# Designing an antibody Fv against a Paenibacillaceae helix-turn-helix regulator

An arginine in a loop between helices is the landmark of this site on the target, a helix-turn-helix transcriptional regulator from Paenibacillaceae. The sequence shown may be just one domain of the protein.

Target sequence: MKRELLRQLREASGNRPEIAPKLGISVIHLRKLENGDVNPSATLMFKMSKFFCRAPEELFPDVIDSIN

Starting Fv: VH: EVQLVESGGGLVQPGGSLRLSCAASGFTISSYAMHWVRQAPGKGLEWVAATYPGSGFTTYADSVKGRFTISADTSKNTAYLQMNSLRAEDTAVYYCARPLSPTSFGFAYWGQGTLVTVSS VL: DIQMTQSPSSLSASVGDRVTITCRASQSVSKFVAWYQQKPGKAPKLLIYSTTNLQSGVPSRFSGSRSGTDFTLTISSLQPEDFATYYCQQSVIGYTFGQGTKVEIK

Structure prediction before any mutation:
Amino acid sequence: MKRELLRQLREASGNRPEIAPKLGISVIHLRKLENGDVNPSATLMFKMSKFFCRAPEELFPDVIDSIN
Amino acid sequence: EVQLVESGGGLVQPGGSLRLSCAASGFTISSYAMHWVRQAPGKGLEWVAATYPGSGFTTYADSVKGRFTISADTSKNTAYLQMNSLRAEDTAVYYCARPLSPTSFGFAYWGQGTLVTVSS
Amino acid sequence: DIQMTQSPSSLSASVGDRVTITCRASQSVSKFVAWYQQKPGKAPKLLIYSTTNLQSGVPSRFSGSRSGTDFTLTISSLQPEDFATYYCQQSVIGYTFGQGTKVEIK
Repeated sequence: MKRELLRQLREASGNRPEIAPKLGISVIHLRKLENGDVNPSATLMFKMSKFFCRAPEELFPDVIDSIN
Repeated sequence: EVQLVESGGGLVQPGGSLRLSCAASGFTISSYAMHWVRQAPGKGLEWVAATYPGSGFTTYADSVKGRFTISADTSKNTAYLQMNSLRAEDTAVYYCARPLSPTSFGFAYWGQGTLVTVSS
Repeated sequence: DIQMTQSPSSLSASVGDRVTITCRASQSVSKFVAWYQQKPGKAPKLLIYSTTNLQSGVPSRFSGSRSGTDFTLTISSLQPEDFATYYCQQSVIGYTFGQGTKVEIK
């Protein structure tokens, strides 16, 4: 549940098969991002921030904290 | 203690410009989102804009997009709202607000507000 | 966009009454709802965040709950200082406030 806001924003926007193509990634990749199993590239992180109208710090708090 | 102090409100004609400031103390604005929320006289609350000074990310309500610019100067621990092409419907008290935390979804800290009046 | 439809718009109540205010989200917002109290001439004050969590310094007579997309603020025994306007807010897509509920003395 590290990325709860990301999951909720995605659910509010549609299911993974609908959203993943709009982000240019696979359904499996989106699921892994939501679960915290993988980290986004910098480009993808900002693309997702623009898509969901939320800061990278909010969507990926664990990634931002690890950069310190 | 966390404090937010707005300034820069006043009377301006339609089409004019005004810059609001939100001076923060008790925390470093680079670590939090900074928001502007407005309230027209006798009306409810309306979110306006947010900046995340750490990443530089900004986002705006549709009603102000293209006219307002939110920014921050981390060396002065201050957020700004540049308002251009002002309209009568922008008349409101403008509040600066900060969330409780990056992952808690509520504005725990508010300034006192600064009044912007757009009138001929 | 997600709309928050708040009801009632106003209510009259006596000290000691149980007061219930409801917000309905136009779509799922999970737990991402906050409640605010605002008195005339003052900034809003956060009461509840994440649907049920009481903000520090807020009396325990305030509580929040959820049933699906319906969110409820309850004041178990209204006090004189609770006469104010209350707002709900979702923070999933944008930051949308309800239109407010004015709680008046009667």

Residues are numbered sequentially along each chain, not by an antibody convention. Every structure here, and every gain, loss or tie, is computed rather than measured. Each variant is made from the best design so far and compared with it.

## 1. Heavy-chain Phe57Trp

If heavy-chain Phe57Trp is engineered into the starting design, the target is predicted to find it an essentially unchanged partner. In CDR-H2, phenylalanine lies against target Ser49, Cys53, Arg54, Ala55 and Pro56, and tryptophan covers the same residues. The larger ring apparently finds nothing new to use, so phenylalanine stays.

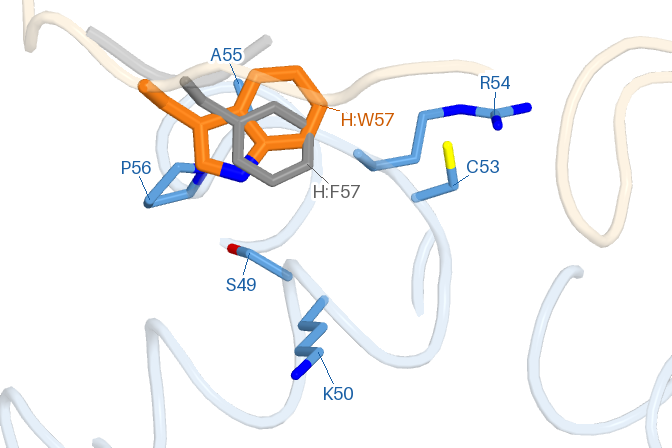
Heavy-chain Phe57Trp, with the old side chain gray, the new one orange and target residues, including Cys53, Arg54 and Pro56, blue. Throughout, dashed lines are the polar contacts of just the one model drawn; the text goes by what most predictions agree on, which may be fewer bonds.

## 2. Light-chain Lys31Asn and Phe32Leu

With light-chain Lys31Asn and Phe32Leu, the binder is predicted to grip the target better. In CDR-L1, the lysine has no lasting partner, whereas asparagine hydrogen-bonds to target Gln8. The phenylalanine meets only target Gln8, while leucine also reaches Leu5 and Leu9, suggesting that a branched aliphatic group fits this helix face well.

Elsewhere, light-chain Ser30 gains a hydrogen bond to target Glu11 and heavy-chain Thr103 meets target Glu58, while heavy-chain Phe57 leaves target Ser49 and Pro56. Both substitutions are carried forward, their separate contributions unknown.

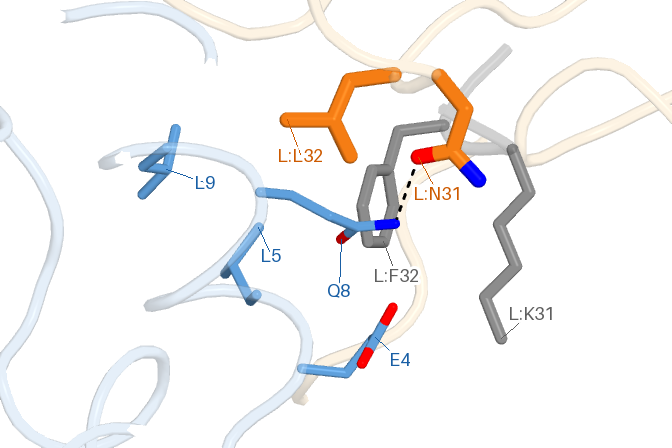
Light-chain Lys31Asn and Phe32Leu beside target Glu4, Leu5, Gln8 and Leu9.

## 3. Heavy-chain Gly54Ser

Heavy-chain Gly54Ser, compared with the best design so far, produces tighter predicted binding. This CDR-H2 glycine only grazes target Glu57, but serine hydrogen-bonds to it, as heavy-chain Ser55 already does. An added donor for the carboxylate probably outweighs the lost contact between heavy-chain Thr103 and target Glu58. The substitution is kept.

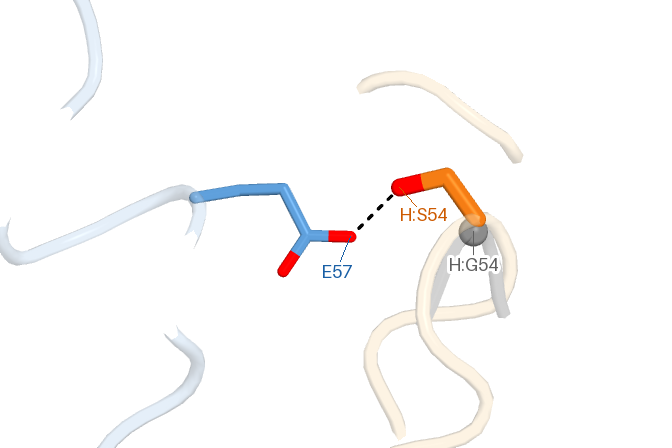
Heavy-chain Gly54Ser beside target Glu57.

## 4. Light-chain Val92Pro

When light-chain Val92Pro is present, the binder's hold on the target is expected to loosen. Valine in CDR-L3 rests against target Leu9 and Ala12, and proline retains only Ala12. Light-chain Ser28 also loses target Ala12, and light-chain Asn31 loses its hydrogen bond to target Gln8. Proline's constrained ring may both cover less hydrophobic surface and disturb neighbouring CDR-L1. Valine stays.

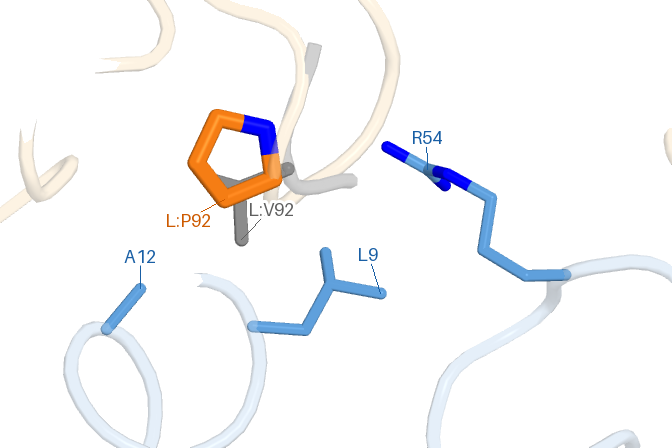
Light-chain Val92Pro with target Leu9, Ala12 and Arg54.

## 5. Heavy-chain Ser55Gln

The computed outcome of heavy-chain Ser55Gln is a strongly destabilized complex. Serine in CDR-H2 hydrogen-bonds to target Glu57 through backbone and side chain. Glutamine merely lies against target Pro56 and Glu57, and light-chain Val92 loses target Leu9. Although glutamine can donate hydrogen bonds, it is probably too long to reproduce this close arrangement. Serine is retained.

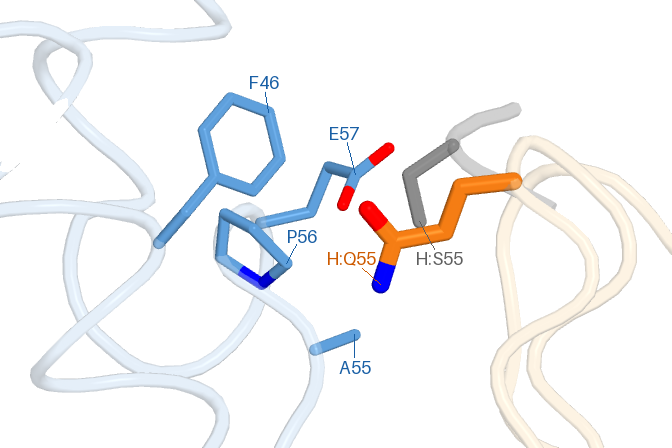
Heavy-chain Ser55Gln with target Phe46, Ala55, Pro56 and Glu57.

## 6. Heavy-chain Ser55Leu and light-chain Val29Ile

After heavy-chain Ser55Leu and light-chain Val29Ile, predicted binding deteriorates sharply. Leucine trades serine's hydrogen bonds to target Glu57 for contact with target Phe46 and Pro56. Light-chain position 29 remains marginal, brushing target Gln8 instead of Ala12.

The binder also shifts on the target. Heavy-chain Tyr52 loses target Glu57 and Glu58, and heavy-chain Ser54 loses its hydrogen bond, while heavy-chain Pro102 and Thr103 come against target Glu57. Packing seems a poor replacement for the carboxylate's polar partners, though neither substitution is tested alone. Both are dropped.

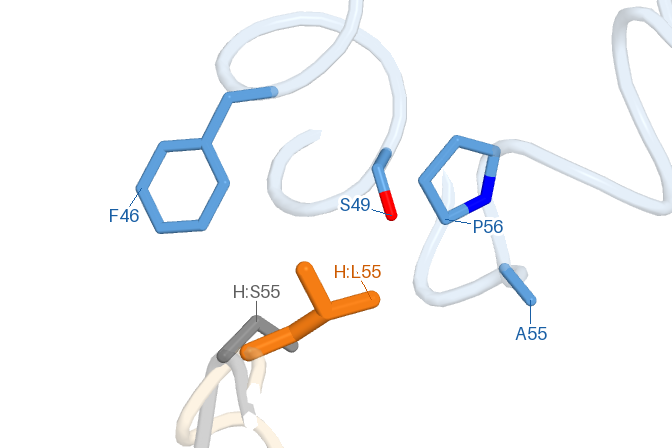
Heavy-chain Ser55Leu near target Phe46, Ser49, Ala55 and Pro56, with the old binder laid onto the new pose.

## 7. Light-chain Asn31Asp and Val92Pro

If light-chain Asn31Asp and Val92Pro are engineered into the binder, the target is predicted to find it a far looser partner. Beforehand, asparagine hydrogen-bonds to target Gln8 and valine contacts target Leu9 and Ala12. The variant cannot be placed reliably, so its contacts are unknown. Proline alone costs less, suggesting that aspartate adds harm, perhaps by bringing negative charge toward a helix bearing target Glu4 and Glu11. Neither is kept.

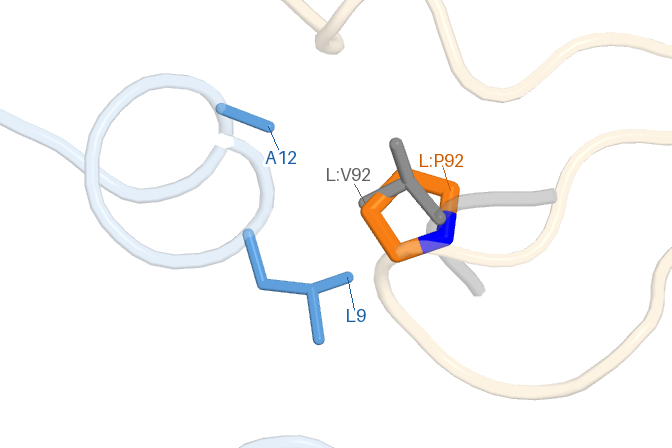
Light-chain Val92Pro with target Leu9 and Ala12.

## 8. Light-chain Ser30Ala

With light-chain Ser30Ala, the modelled binder grips the target better. Alanine preserves this CDR-L1 position's contact with target Gln8 but gives up the hydrogen bond to target Glu11. Light-chain Asn31 now bonds to target Gln8 through its backbone instead of its side chain. The contacts do not clearly explain the gain, though an exposed hydrogen bond may be worth little in competition with water. Alanine is carried forward.

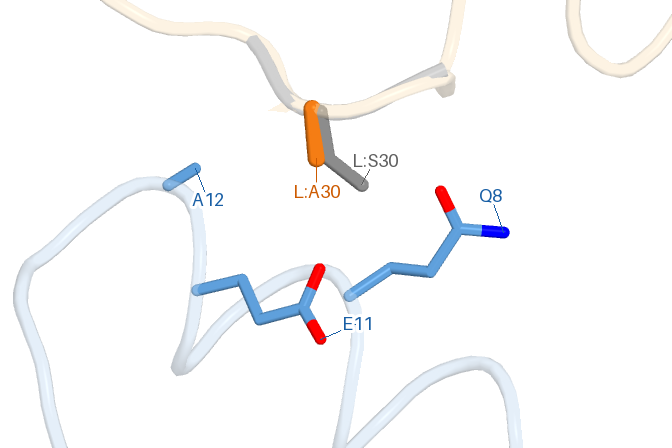
Light-chain Ser30Ala beside target Gln8, Glu11 and Ala12.

## 9. Light-chain Leu32Phe and Val92Thr

Light-chain Leu32Phe and Val92Thr, compared with the best design so far, produce much looser predicted binding. The leucine covers target Leu5, Gln8 and Leu9 and the valine meets target Ala12, but no trustworthy arrangement emerges for their replacements. Restoring the aromatic ring while adding a hydroxyl may suit this largely nonpolar patch poorly. The effects cannot be separated, and both substitutions are discarded.

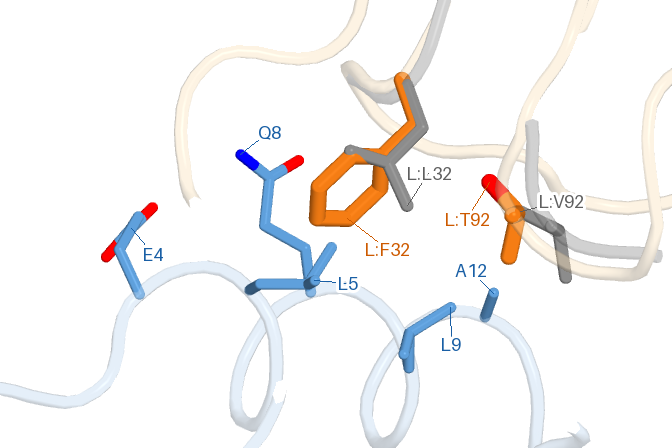
Light-chain Leu32Phe and Val92Thr, laid onto the earlier design's pose, near target Leu5, Gln8, Leu9 and Ala12.

## 10. Heavy-chain Ser55Ala and Thr103Trp

When heavy-chain Ser55Ala and Thr103Trp are present, the binder's hold is expected to loosen greatly. Alanine loses serine's hydrogen bonds and only skims target Ala55 and Glu57. In CDR-H3, tryptophan keeps threonine's contact with target Pro61 and adds a backbone-to-backbone hydrogen bond with target Leu5. Light-chain Ala30 also gains target Glu11 and Ala12. The missing serine hydroxyl plausibly outweighs these additions, although the bulky tryptophan may carry its own cost. Neither is adopted.

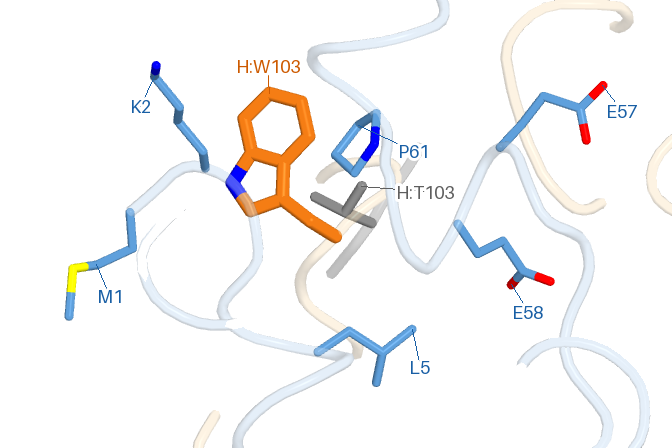
Heavy-chain Thr103Trp among target residues including Leu5, Glu57, Glu58 and Pro61.

## 11. Light-chain Leu32Gly

The predicted outcome of light-chain Leu32Gly is a far less stable complex. Leucine spans target Leu5, Gln8 and Leu9, whereas glycine makes no persistent contact. Light-chain Ser28 and Ala30 also lose target Ala12 and Gln8, respectively. New contacts, including heavy-chain Phe105 against target Leu9, apparently cannot replace the surface that leucine buries, and glycine may also slacken the loop. Leucine stays.

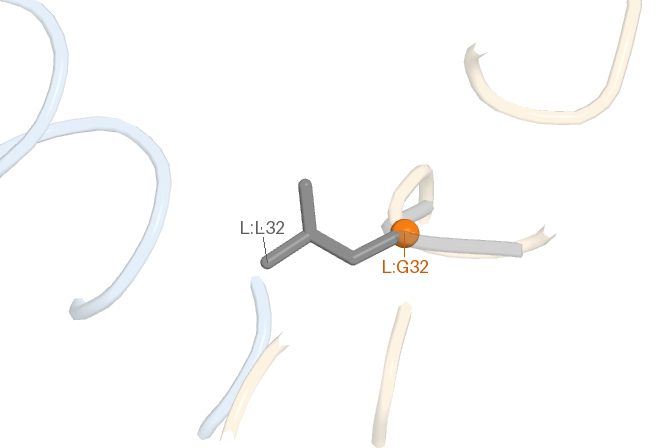
Light-chain Leu32Gly, with the old binder laid onto the new pose and no target residue near enough to draw.

## 12. Heavy-chain Phe57Trp and light-chain Ile93Arg

After heavy-chain Phe57Trp and light-chain Ile93Arg, predicted binding improves. Tryptophan keeps phenylalanine's contacts with target Cys53, Arg54 and Ala55 and adds Pro56. In CDR-L3, isoleucine has no stable partner, while arginine hydrogen-bonds to the backbone of target Phe51, a natural role for a long side chain tipped with donors. The tie in variant 1 points toward arginine as the source of the gain, but tryptophan may behave differently in this background. Both are carried forward.

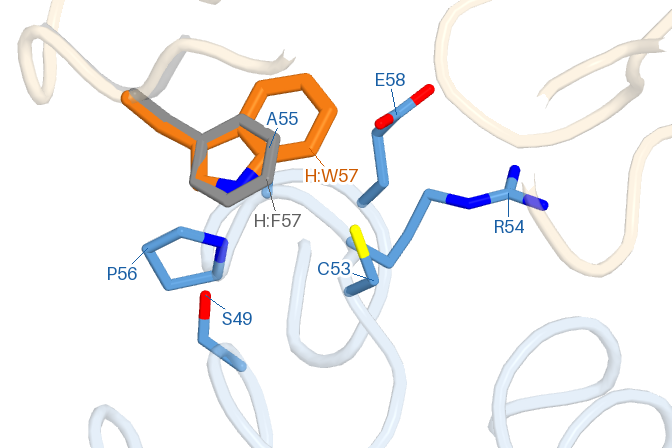
Heavy-chain Phe57Trp with target residues including Cys53, Arg54, Ala55 and Pro56.

## 13. Heavy-chain Pro102Ala and light-chain Ser91Asn

If heavy-chain Pro102Ala and light-chain Ser91Asn are introduced, the target is predicted to find the binder much the same partner. Proline and alanine in CDR-H3 each just brush target Glu58. In CDR-L3, serine and asparagine each bond to target Arg54 through their backbone, which probably explains why the side-chain swap matters little. Neither substitution is kept.

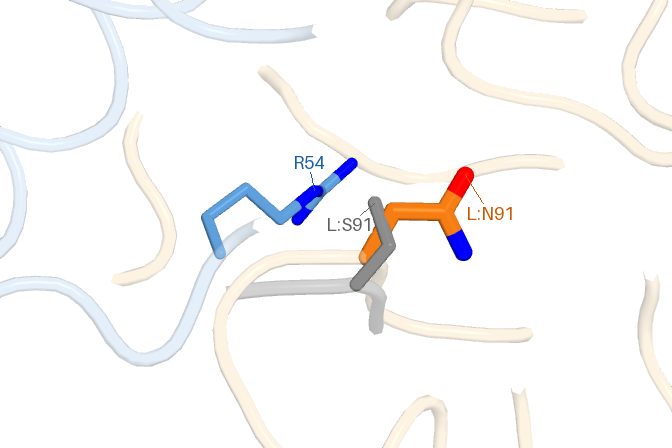
Light-chain Ser91Asn beside target Arg54.

## 14. Light-chain Ala30Leu and Arg93Lys

With light-chain Ala30Leu and Arg93Lys, the binder is predicted to grip the target far worse. Lysine retains arginine's charge but not its hydrogen bond to target Phe51. Leucine touches target Gln8 and Ala12 as alanine does, yet light-chain Ser28 loses target Ala12, light-chain Asn31 its bond to target Gln8, and light-chain Leu32 target Leu5. Crowding in CDR-L1 and lysine's shorter reach could each contribute. Both are dropped.

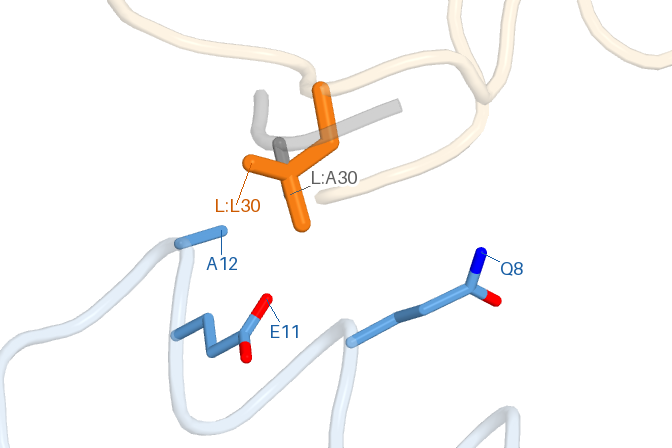
Light-chain Ala30Leu beside target Gln8, Glu11 and Ala12.

## 15. Light-chain Asn31Arg

Light-chain Asn31Arg, compared with the best design so far, produces roughly equivalent computed binding. The backbone hydrogen bond to target Gln8 survives, and arginine also leans against that residue without evident benefit. The main chain seems to supply the useful interaction here. Asparagine stays.

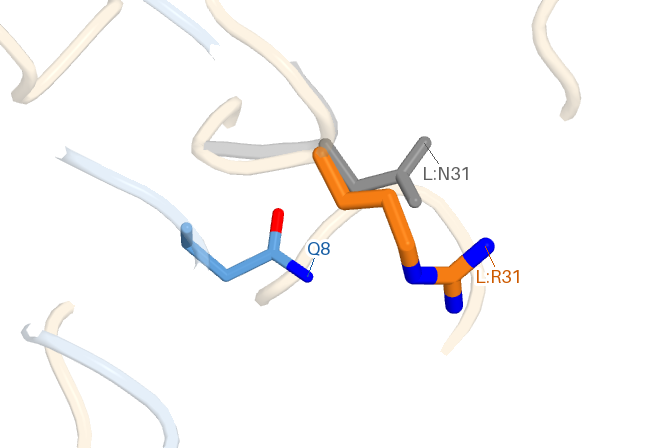
Light-chain Asn31Arg beside target Gln8.

## 16. Heavy-chain Ser55Ile and Trp57Ile

When heavy-chain Ser55Ile and Trp57Ile are present, the binder's hold is expected to loosen markedly. Heavy-chain Ile55 contacts target Ala55 and Pro56 but lacks serine's hydrogen bonds to target Glu57. Where tryptophan covers target Cys53 through Pro56, heavy-chain Ile57 only grazes target Ser49 and Arg54. Other losses include heavy-chain Tyr52 against target Glu57 and light-chain Val92 against target Leu9. Removing the hydroxyl and the broad ring may both hurt, and neither substitution is kept.

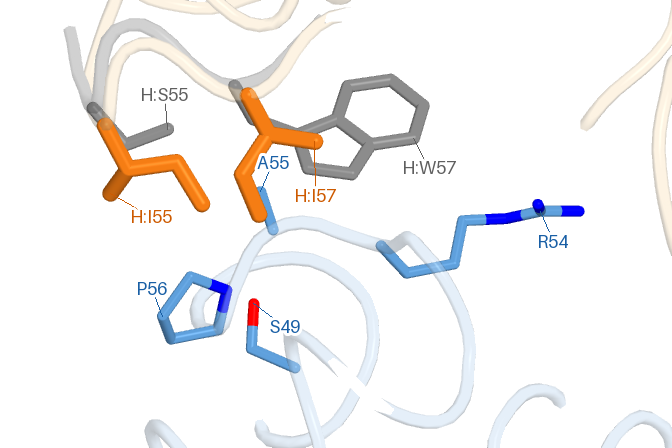
Heavy-chain Ser55Ile and Trp57Ile near target Ser49, Arg54, Ala55 and Pro56, with the old binder laid onto the new pose.

## 17. Light-chain Asn31Thr and Tyr95Lys

The computed outcome of light-chain Asn31Thr and Tyr95Lys is a greatly destabilized complex. Threonine keeps the backbone hydrogen bond to target Gln8 and also bonds through its side chain. In CDR-L3, tyrosine lies against target Arg54 and hydrogen-bonds to it, whereas lysine puts a positive charge beside it. Repulsion and the lost ring are the likelier causes, despite a new hydrogen bond from light-chain Ser91 to target Arg54, but neither substitution is isolated. Both are discarded.

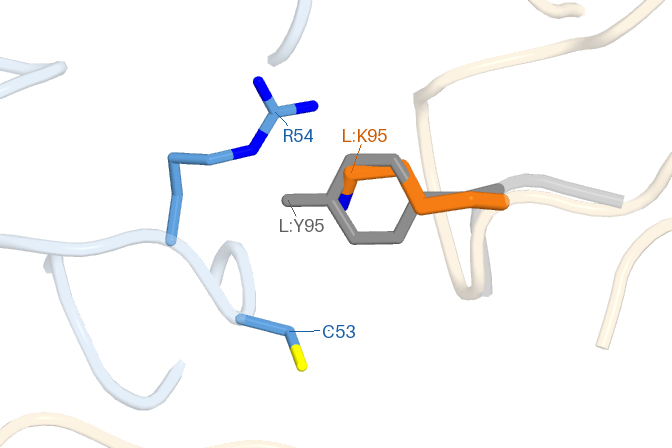
Light-chain Tyr95Lys beside target Cys53 and Arg54.

## The overall best design

Variant 12 is the overall best and is predicted to bind far better than the start. It carries heavy-chain Gly54Ser and Phe57Trp with light-chain Ser30Ala, Lys31Asn, Phe32Leu and Ile93Arg, and its interface is modelled with confidence.

Final Fv: VH: EVQLVESGGGLVQPGGSLRLSCAASGFTISSYAMHWVRQAPGKGLEWVAATYPSSGWTTYADSVKGRFTISADTSKNTAYLQMNSLRAEDTAVYYCARPLSPTSFGFAYWGQGTLVTVSS VL: DIQMTQSPSSLSASVGDRVTITCRASQSVANLVAWYQQKPGKAPKLLIYSTTNLQSGVPSRFSGSRSGTDFTLTISSLQPEDFATYYCQQSVRGYTFGQGTKVEIK

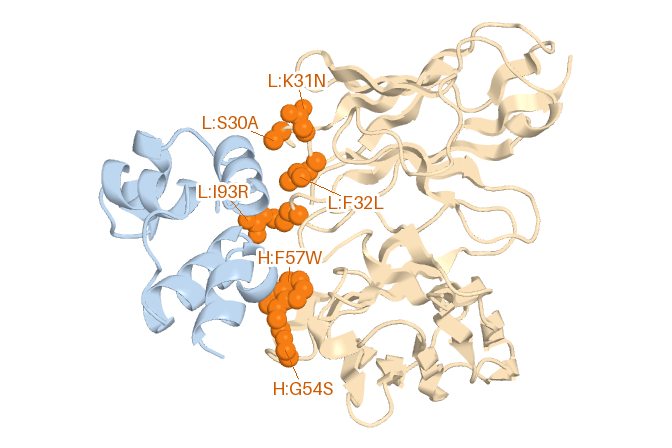
The whole final complex, with the target pale blue, the binder pale orange and side chains that differ from the start as orange spheres.

## What this target wants from a binder

At target Glu57, the predictions favor small hydrogen-bond donors: serines at heavy-chain positions 54 and 55, with heavy-chain Tyr52 alongside. Every variant that replaces heavy-chain Ser55 fares far worse, although only glutamine is tested alone.

Around target Arg54, they favor aromatic side chains, with phenylalanine or tryptophan at heavy-chain position 57 and tyrosine at light-chain position 95. Light-chain position 91 contributes through its backbone, and arginine at light-chain position 93 reaches the backbone of target Phe51.

On the target helix bearing Leu5, Gln8, Leu9 and Ala12, they favor aliphatic groups of fitting size: light-chain Ala30, Leu32 and Val92. Light-chain position 31 accepts asparagine or arginine.

The predictions argue against glycine at light-chain position 32 and proline at 92. Less certainly, because the evidence comes from paired substitutions, they disfavor isoleucine at heavy-chain position 57 and, in the light chain, bulk at 30, negative charge at 31 and lysine at 93 or 95.